The target was a DUF1801 domain-containing protein from Cytophagales.

Target sequence: MTLQQLHDELRRQLLDIDGMTSQPYVSTTGNTPKGGIEEFKLIGKPFAGLRLTDKFLMLYLMPLHESPNLDAQYGHRLKSVRSGKSCLKITKPEKLDREAVDAILDKGARQWF

Starting antibody Fv, with its heavy (HC) and light (LC) chains each numbered sequentially: VH: EVQLVESGGGLVQPGGSLRLSCAASGFTRRVLLLSWVRQAPGKGLEWVSVIFGISFISYADSVKGRFTISRHNSKNTLYLQMNSLRAEDTAVYYCARLAYLSAVWGQGTTVTVSS VL: DIVMTQSPSFLSASVGDRVTITCRASQGISNELAWYQQKPGKAPKLLIYAASSLQSGVPSRFSGSGSGTEFTLTISSLQPEDFATYYCQQLYGTPPWTFGQGTKLEIK

Structure prediction before any mutation:
């Protein structure tokens, strides 16, 4: 599996969530990386983000920031790729615990409101 | 083979009430967001109401206070209770799941409000 | 509410023509706009999402562009099956998620 294939799978999974929309992220500081971040909003509230480069995939998961319970339940399974509170940096697709990500997305969406 | 099927349309007098149902089937994942969209004869599409989960609910101004959207916790059924009906509520009512990759619309059910 | 205004409301064209339909939002909506096609007696069909992304199974002669307040749907070479009514819908932020009034495309 390539980083592009992982990006495409995650993007499809996000866009298949009811009420999900996406747009290019626009930083309030104007320092948006070239190629940019695709921001995914669940009913207008930022839920996730994806940024693909030739070297890595960044996956932003707001449920990890918004829910201490989800972080407590799944955060340890993501530590090898974790780059911040809600940010995962994936250089090798096999390092990402997809079951943990799938659970965070499902539970995060169900409890989002 | 995912489907949304509306029912409960009919002829009703002004001031009357009607309850629409939308049955969802064939979905492999939980449907979180369901909407009602209507179309008056010869007119455009009008967004009416949405429910996300059980408790996030929104209405168009034209129906606030008269229409109530709901769903059963354990059933794949969406409802629209329409009270104090007016002639301008005459339309085909669609149930829709609005997701970018997998939008699904029902066939519509017709509501006619006429003296 | 965000008001969506389509133009033209009515368009007569011939098979093979290039057709452009526009949609204007009363405030900025980024790229959170969808285009639908509706034929008489049928439910709407999603053509374009996120302003410019083509839905699976939609012919490549359909394209969308724009961001902010101005958006276009283009049919590069009109086919007989494309005579229909077209709607834009904004999906910006929280509801209401309003539609444009529609553009009826008829054969000349």
């Amino acid at each position: 599996m390539t980083l592009q294939q992982l990006h495409d799978e995650l993007r499809r999974q996000l866009l298949d969530i009811d009420g999900m929309t996406s747009q290019p992220y626009v930083s309030t500081t104007g320092n948006t990386p070239k190629g940019g971040i695709e921001e995914f909003k669940l009913i207008g509230k930022p839920f996730a983000g994806l940024r693909l480069t030739d070297k890595f995939l960044m996956l932003y998961l707001m449920p990890l920031h918004e829910s201490p319970n989800l972080d407590a339940q799944y955060g340890h399974r993501l530590k090898s790729v974790r780059s911040g509170k809600s940010c995962l940096k994936i250089t090798k697709p096999e390092k990402l615990d997809r079951e943990a990500v799938d659970a965070i997305l499902d539970k995060g969406a169900r409890q989002w409101f | 083979e995912v489907q949304l099927v509306e029912s409960g349309g009919g002829l009703v007098q002004p001031g009357g009430s009607l309850r629409l149902s939308c049955a969802a089937s064939g979905f492999t994942r939980r449907v979180l967001l369901l909407s009602w969209v209507r179309q008056a004869p010869g007119k455009g599409l009008e967004w009416v109401s949405v429910i996300f989960g059980i408790s996030f609910i929104s209405y168009a101004d034209s129906v606030k206070g008269r229409f109530t959207i709901s769903r059963h916790n354990s059933k794949n059924t969406l409802y629209l209770q329409m009270n104090s009906l007016r002639a301008e509520d005459t339309a085909v009512y669609y149930c829709a799941r609005l997701a970018y990759l997998s939008a699904v619309w029902g066939q519509g059910t017709t509501v006619t409000v006429s003296s | 509410d965000i008001v969506m205004t389509q133009s033209p409301s009515f368009l007569s064209a011939s098979v093979g023509d290039r057709v452009t339909i526009t949609c204007r939002a009363s405030q900025g909506i980024s790229n959170e706009l969808a285009w639908y096609q509706q034929k008489p007696g049928k439910a709407p069909k999603l053509l374009i999402y996120a302003a410019s992304s083509l839905q699976s199974g939609v012919p490549s002669r359909f394209s969308g562009s724009g961001s902010g307040t101005e958006f276009t749907l283009t049919i590069s070479s009109l086919q007989p099956e494309d005579f229909a009514t077209y709607y834009c819908q904004q999906l910006y932020g929280t509801p209401p998620w309003t539609f444009g009034q529609g553009t009826k495309l008829e054969i000349k």

All structures were computer models, and the effects on binding were predicted from them rather than measured.

## Trial 1: HC position 33

For HC L33I, the predicted call was worse, so the starting design remained the template. HC Leu33 had packed against the target's Asp18 and hydrogen-bonded to it through the main chain. The isoleucine variant could not be placed reliably on the target, leaving no contacts from which to read a cause.

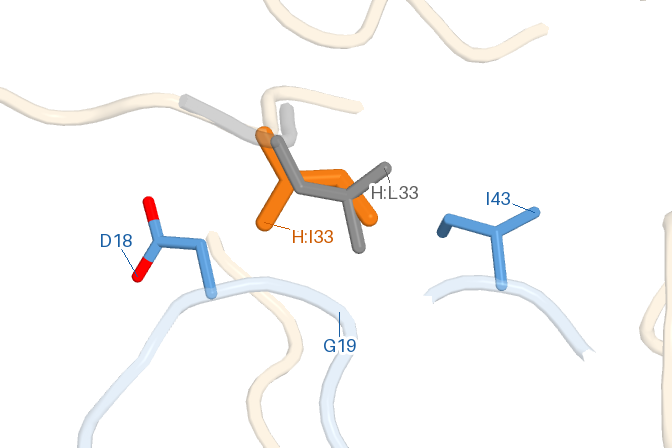
HC L33I beside target Asp18, Gly19 and Ile43, with the old side chain gray, the new one orange and target residues blue. Here and below, any dashes link polar atoms that lie close in one sampled model; only those that persist from model to model count as bonds in the text.

## Trial 2: HC 33 and LC 30

When HC L33M and LC S30Y were modeled together, the complex was stabilized, and both entered the template. HC Met33 kept the leucine's contacts with target Asp18 and also reached Gly19, where the lack of a side chain can let a flexible neighbor lie close. LC Tyr30 packed against target Gln23, which the serine had only grazed. Either added contact could have supplied the gain.

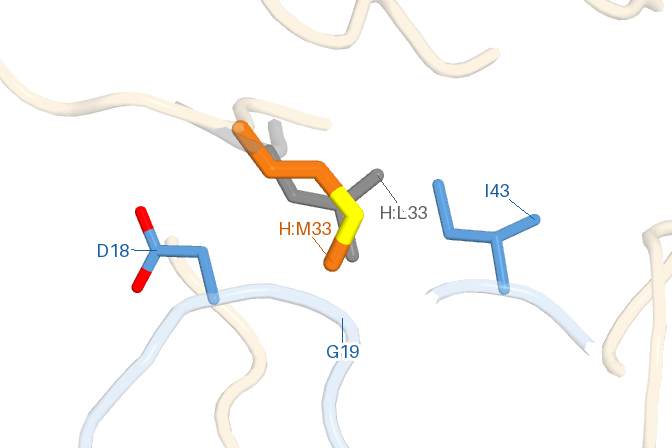
HC L33M with target Asp18, Gly19 and Ile43.

## Trial 3: HC 52 and 101

Carrying HC F52Y/L101G, the predicted complex appeared less stable than the template, and the pair was dropped. HC Tyr52 still lay against target Leu42, Ile43 and Phe113, but traded packing on Ala109 for a hydrogen bond to its backbone. HC Gly101 gave up the leucine's contacts with the target's helical Arg12 and Leu15. That lost packing was a plausible cost, though HC Ser55 also lost its bond to the target's Phe113 backbone.

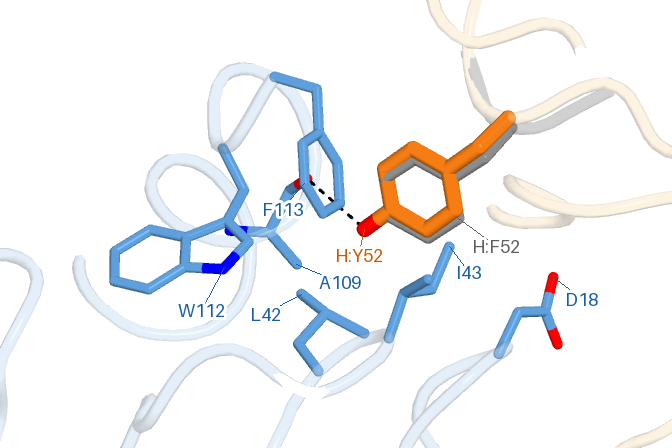
HC F52Y among target Leu42, Ile43, Ala109 and Phe113.

## Trial 4: HC position 56

With HC F56L, predicted binding suffered, and phenylalanine stayed. Both side chains touched target Ile43 and Phe113. With the partners unchanged, I would infer that the broad aromatic ring covered this hydrophobic patch better than leucine could.

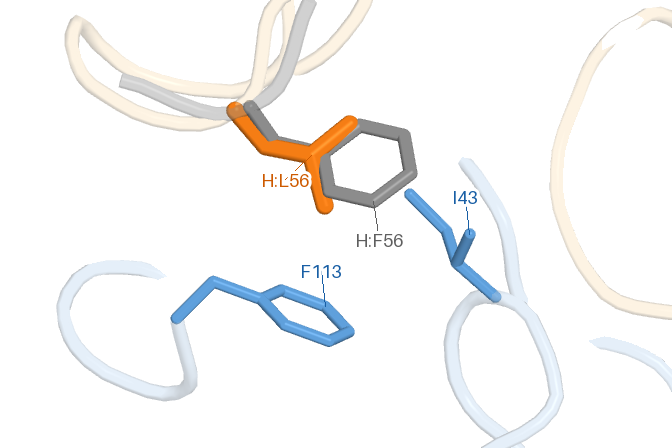
HC F56L against target Ile43 and Phe113.

## Trial 5: HC 97 and LC 31

HC R97Y with LC N31L drew a prediction of better binding, and the pair was carried forward. HC Arg97 had packed on target Asp18, formed a salt bridge with it and bonded to the Asp16 backbone. The tyrosine packed on Asp18 and hydrogen-bonded to it instead. LC Leu31 made no consistent contact, where asparagine had brushed target Ser22, but neighboring LC Tyr30 now reached Pro24. The credit could not be divided between the mutations.

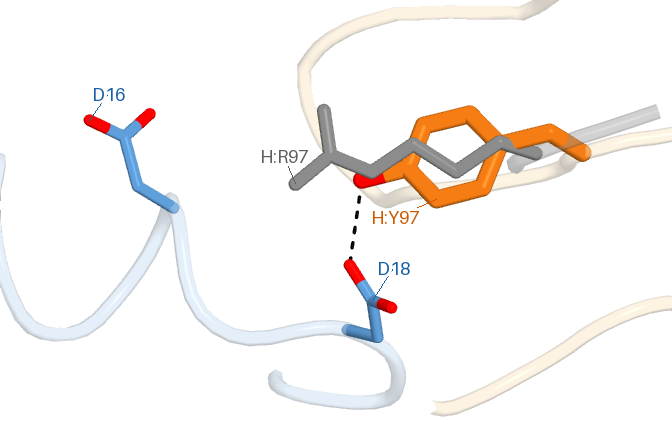
HC R97Y near target Asp16 and Asp18.

## Trial 6: LC position 32

Modeling LC E32N stabilized the complex, and the mutation joined the template. Asparagine kept the glutamate's packing on target Thr21 but lost its hydrogen bond to the Ser22 backbone. HC Leu101 gained contact with target Asp16, while HC Met33 stopped packing on Asp18. These exchanges did not clearly explain the gain; perhaps a neutral amide was cheaper to bury than a carboxylate.

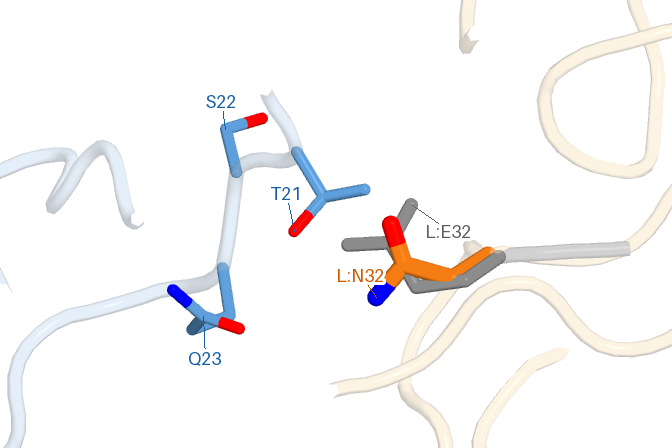
LC E32N alongside target Thr21, Ser22 and Gln23.

## Trial 7: HC position 97

With HC Y97N, the model appeared less stable than the template, which kept its tyrosine. Asparagine still hydrogen-bonded to target Asp18 but no longer packed against it, and HC Arg29 lost its bond to the target's Asp16 backbone. This suggested that the position needed enough bulk to cover the aspartate as well as a polar partner for it.

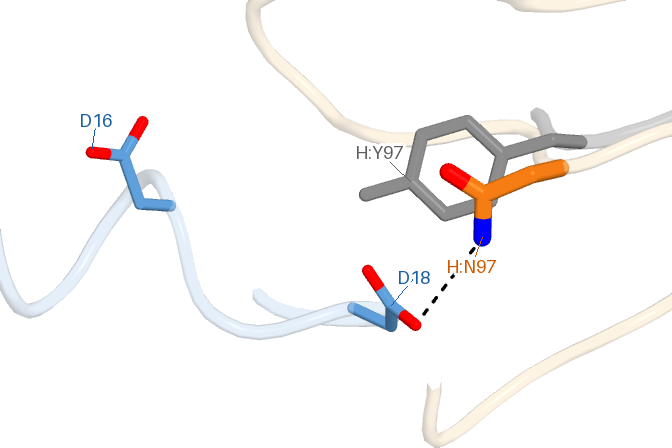
HC Y97N with target Asp16 and Asp18.

## Trial 8: HC 97 and 101

As for HC Y97R/L101S, predicted binding weakened, and neither was kept. HC Arg97 restored the salt bridge to target Asp18. HC Ser101 hydrogen-bonded to Asp16 through side chain and backbone, but surrendered the leucine's packing on Arg12, Leu15 and Asp16. HC Arg29 also shifted toward target Asp106 and the like-charged Arg110. The new polar contacts apparently did not repay these disturbances.

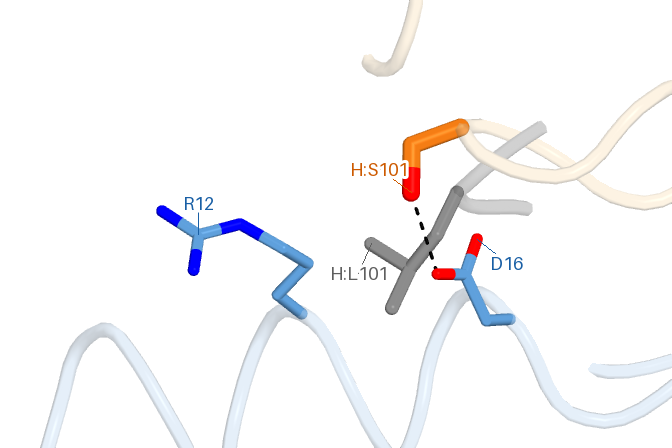
HC L101S near target Arg12 and Asp16, with the old binder laid onto the new pose.

## Trial 9: HC 31 and 97

For HC V31I/Y97R, the computed verdict was no real difference, and the template stood. HC Ile31 only skimmed target Asp18, as valine had, while HC Arg97 again packed on that aspartate and replaced the tyrosine's hydrogen bond with a salt bridge. Arginine thus seemed a workable alternative, which pointed toward HC L101S as the main liability in the previous trial.

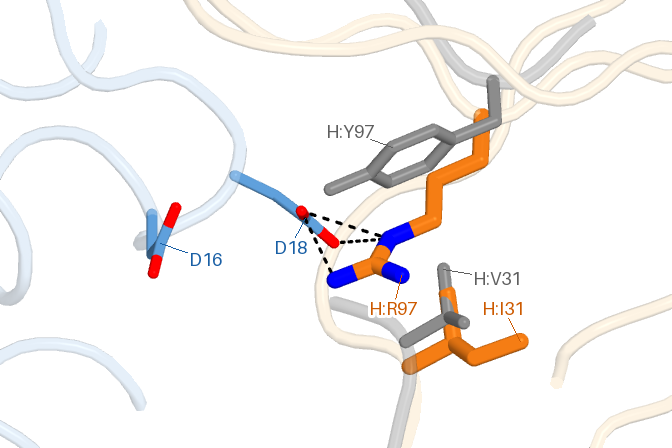
HC Y97R and V31I around target Asp16 and Asp18.

## Trial 10: HC 29 and LC 94

When HC R29Y and LC T94Y were modeled, the complex was destabilized, so both were set aside. HC Arg29 had formed a salt bridge with target Asp18 and a hydrogen bond to the Asp16 backbone; tyrosine held no lasting contact. LC Tyr94 packed on target Gly44, which threonine had scarcely reached. That addition probably could not offset removing a positive charge from an acidic patch.

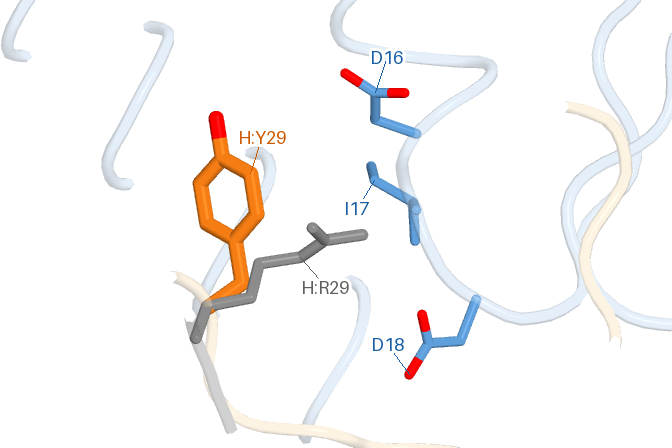
HC R29Y by target Asp16, Ile17 and Asp18.

## Trial 11: HC 56 and 101

Carrying HC F56S/L101Q, the predicted complex looked far less stable than the template, and the pair was discarded. HC Ser56 still touched target Phe113 but lost Ile43. HC Gln101 kept Leu15 and hydrogen-bonded to Asp16, but lost Arg12. Replacing hydrophobic side chains with polar ones at two separate patches likely explained the size of the drop.

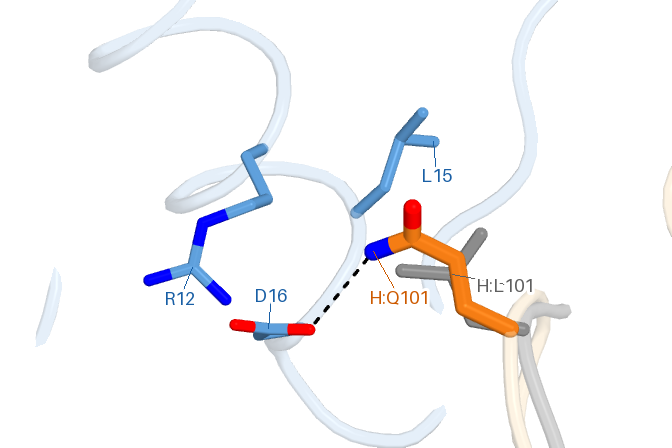
HC L101Q against target Arg12, Leu15 and Asp16.

## Trial 12: HC 32 and 55

With HC L32K/S55D, binding was predicted to suffer, and the template was unchanged. HC Lys32 preserved the leucine's backbone bond and packing with target Asp18, but lost Ala109 and gained no salt bridge. HC Asp55 lost the serine's hydrogen bond to the target's Phe113 backbone. Each mutation therefore added a charge without an evident partner, and either could have hurt.

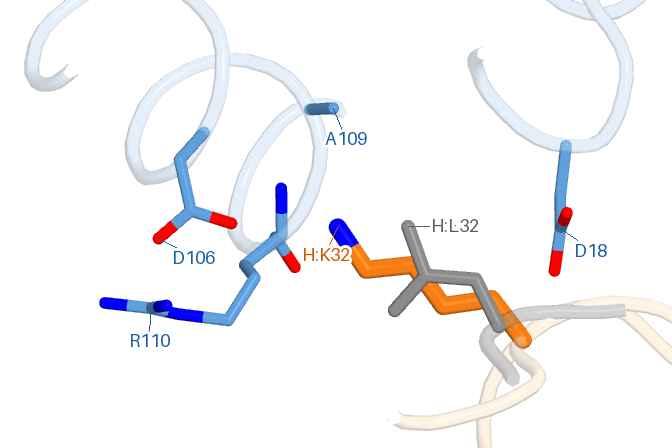
HC L32K among target Asp18, Asp106, Ala109 and Arg110.

## Trial 13: HC 33 and LC 94

The predicted call on HC M33I with LC T94A was about even, and neither was adopted. HC Ile33 kept the backbone bond to target Asp18 and packed there instead of on Gly19. LC Ala94, like threonine, stayed at the fringe of target Ile43 and Gly44, while LC Tyr92 picked up Gln23. Isoleucine was accommodated here, so its poor showing in the first trial seemed to depend on context.

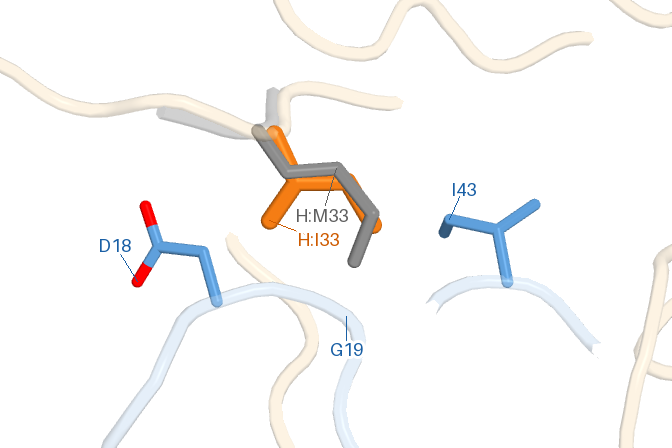
HC M33I with target Asp18, Gly19 and Ile43.

## Trial 14: HC 55 and 100

Once HC S55L/Y100W was modeled, the complex was destabilized, and the pair was left behind. HC Leu55, lacking a hydroxyl, lost the bond to the target's Phe113 backbone and hardly contacted that residue. HC Trp100 packed on target Leu15 and Thr21 just as tyrosine had. The missing bond was the visible loss, though a poorer fit of the larger ring remained possible.

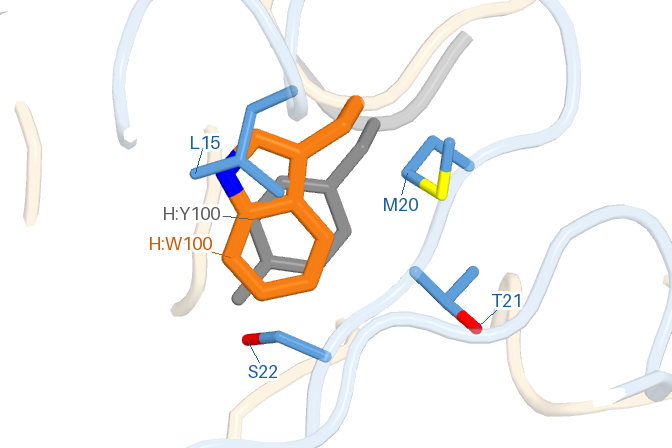
HC Y100W over target Leu15, Met20, Thr21 and Ser22.

## Trial 15: HC 52 and LC 30

Bearing HC F52I and LC Y30F, the model appeared less stable, so the template was retained. HC Ile52 held target Ile43 and Phe113 but lost Asp18 and Leu42, and HC Leu32 came away from Asp18 and Ala109. LC Phe30 kept the tyrosine's packing on target Gln23 and Pro24 and added Ser22. The smaller side chain at HC 52 was therefore the likelier cause.

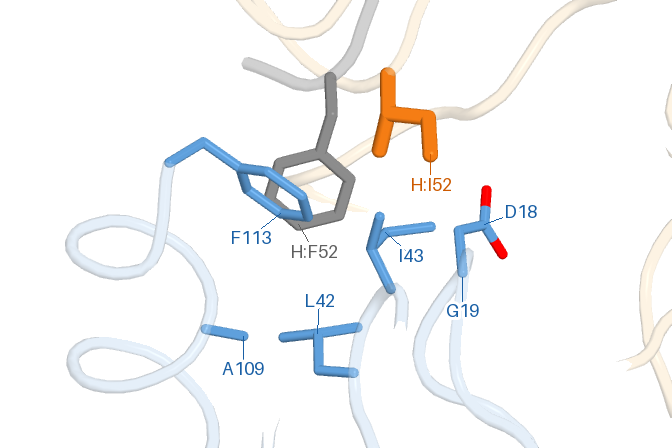
HC F52I among target Asp18, Leu42, Ile43 and Phe113.

## Trial 16: HC 97 and LC 91

For HC Y97N with LC L91Y, predicted binding suffered badly, and both were rejected. HC Asn97 again bonded to target Asp18 without packing on it. LC Tyr91, like the leucine, made only glancing contact near Thr21, while HC Tyr100 lost target Thr21 and HC Leu101 lost Leu15. Since HC Y97N alone had cost less, the added ring may have displaced the HC CDR3 loop.

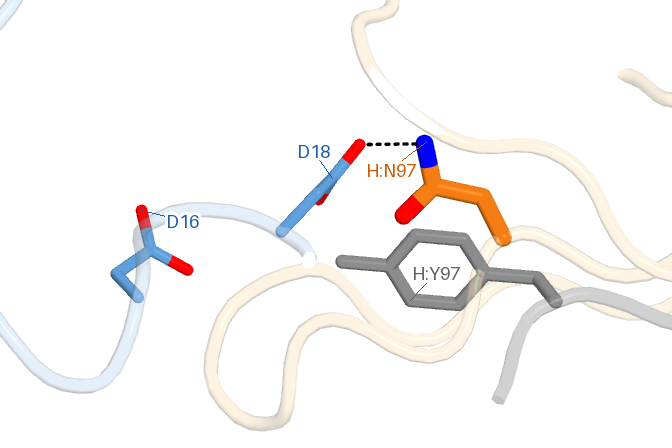
HC Y97N near target Asp16 and Asp18.

## Trial 17: HC 29 and LC 30

HC R29P with LC Y30R was predicted to be much worse and was not kept. HC Pro29 lost the arginine's bonds to target Asp16 and Asp18 and merely brushed Arg110; proline may also have constrained the loop. LC Arg30 retained target Gln23 but lost the tyrosine's packing on Pro24, a residue well suited to an aromatic partner.

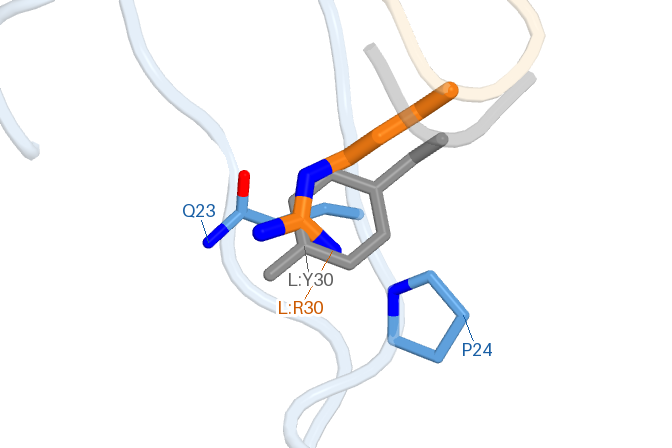
LC Y30R beside target Gln23 and Pro24.

## Trial 18: HC 100 and 101

When HC Y100T/L101G was modeled, the complex was strongly destabilized, and the template stood. HC Thr100 exchanged the tyrosine's packing on target Leu15 and Thr21 for a hydrogen bond to the Met20 backbone. HC Gly101 let go of Arg12, Leu15 and Asp16. Neither position now covered Leu15, and the new bond was apparently poor compensation.

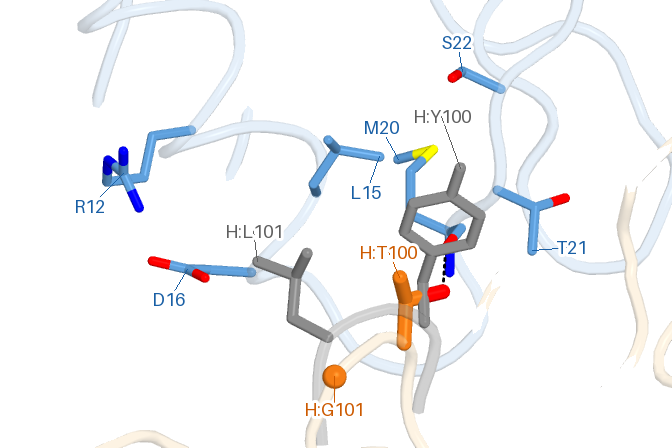
HC Y100T/L101G facing target Arg12, Leu15, Asp16, Met20 and Thr21.

## The final design and what the target favored

The best design was the template from trial 6, carrying HC L33M/R97Y and LC S30Y/N31L/E32N. It had a confidently modeled interface and was predicted to bind far better than the start.

Final sequence: VH: EVQLVESGGGLVQPGGSLRLSCAASGFTRRVLMLSWVRQAPGKGLEWVSVIFGISFISYADSVKGRFTISRHNSKNTLYLQMNSLRAEDTAVYYCAYLAYLSAVWGQGTTVTVSS VL: DIVMTQSPSFLSASVGDRVTITCRASQGIYLNLAWYQQKPGKAPKLLIYAASSLQSGVPSRFSGSGSGTEFTLTISSLQPEDFATYYCQQLYGTPPWTFGQGTKLEIK

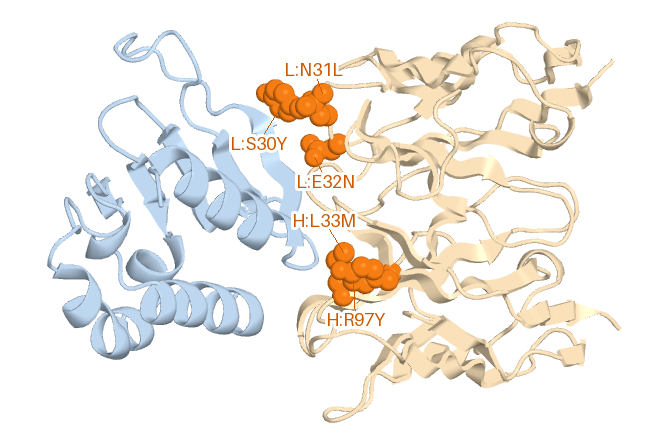
The whole final complex, with the target pale blue, the binder pale orange and side chains that differ from the start as orange spheres.

The predictions favored surrounding the target's Asp18 with both polar partners and packing. That meant arginine at HC 29, backbone hydrogen bonds from HC Leu32 and Met33 (or Ile33 in the later background), and a large hydrogen-bonding side chain, tyrosine or arginine, at HC 97.

On either side, they favored hydrophobic cover. Phenylalanines at HC 52 and 56 covered target Ile43 and Phe113, with LC Trp97 alongside and HC Ser55 bonding to the Phe113 backbone. HC Tyr100 and Leu101 covered target Leu15 and its neighbors. Along the target's strand, the models preferred an aromatic ring at LC 30 against Gln23 and Pro24, and asparagine over glutamate at LC 32 beside Thr21.

The changes to avoid, though mostly tested in pairs, were shrinking HC 52, 56, 97, 100 or 101, removing HC Arg29 or Ser55, enlarging LC 91, and adding unpartnered charges. Above all, trading packing for a new hydrogen bond repeatedly went with weaker predicted binding.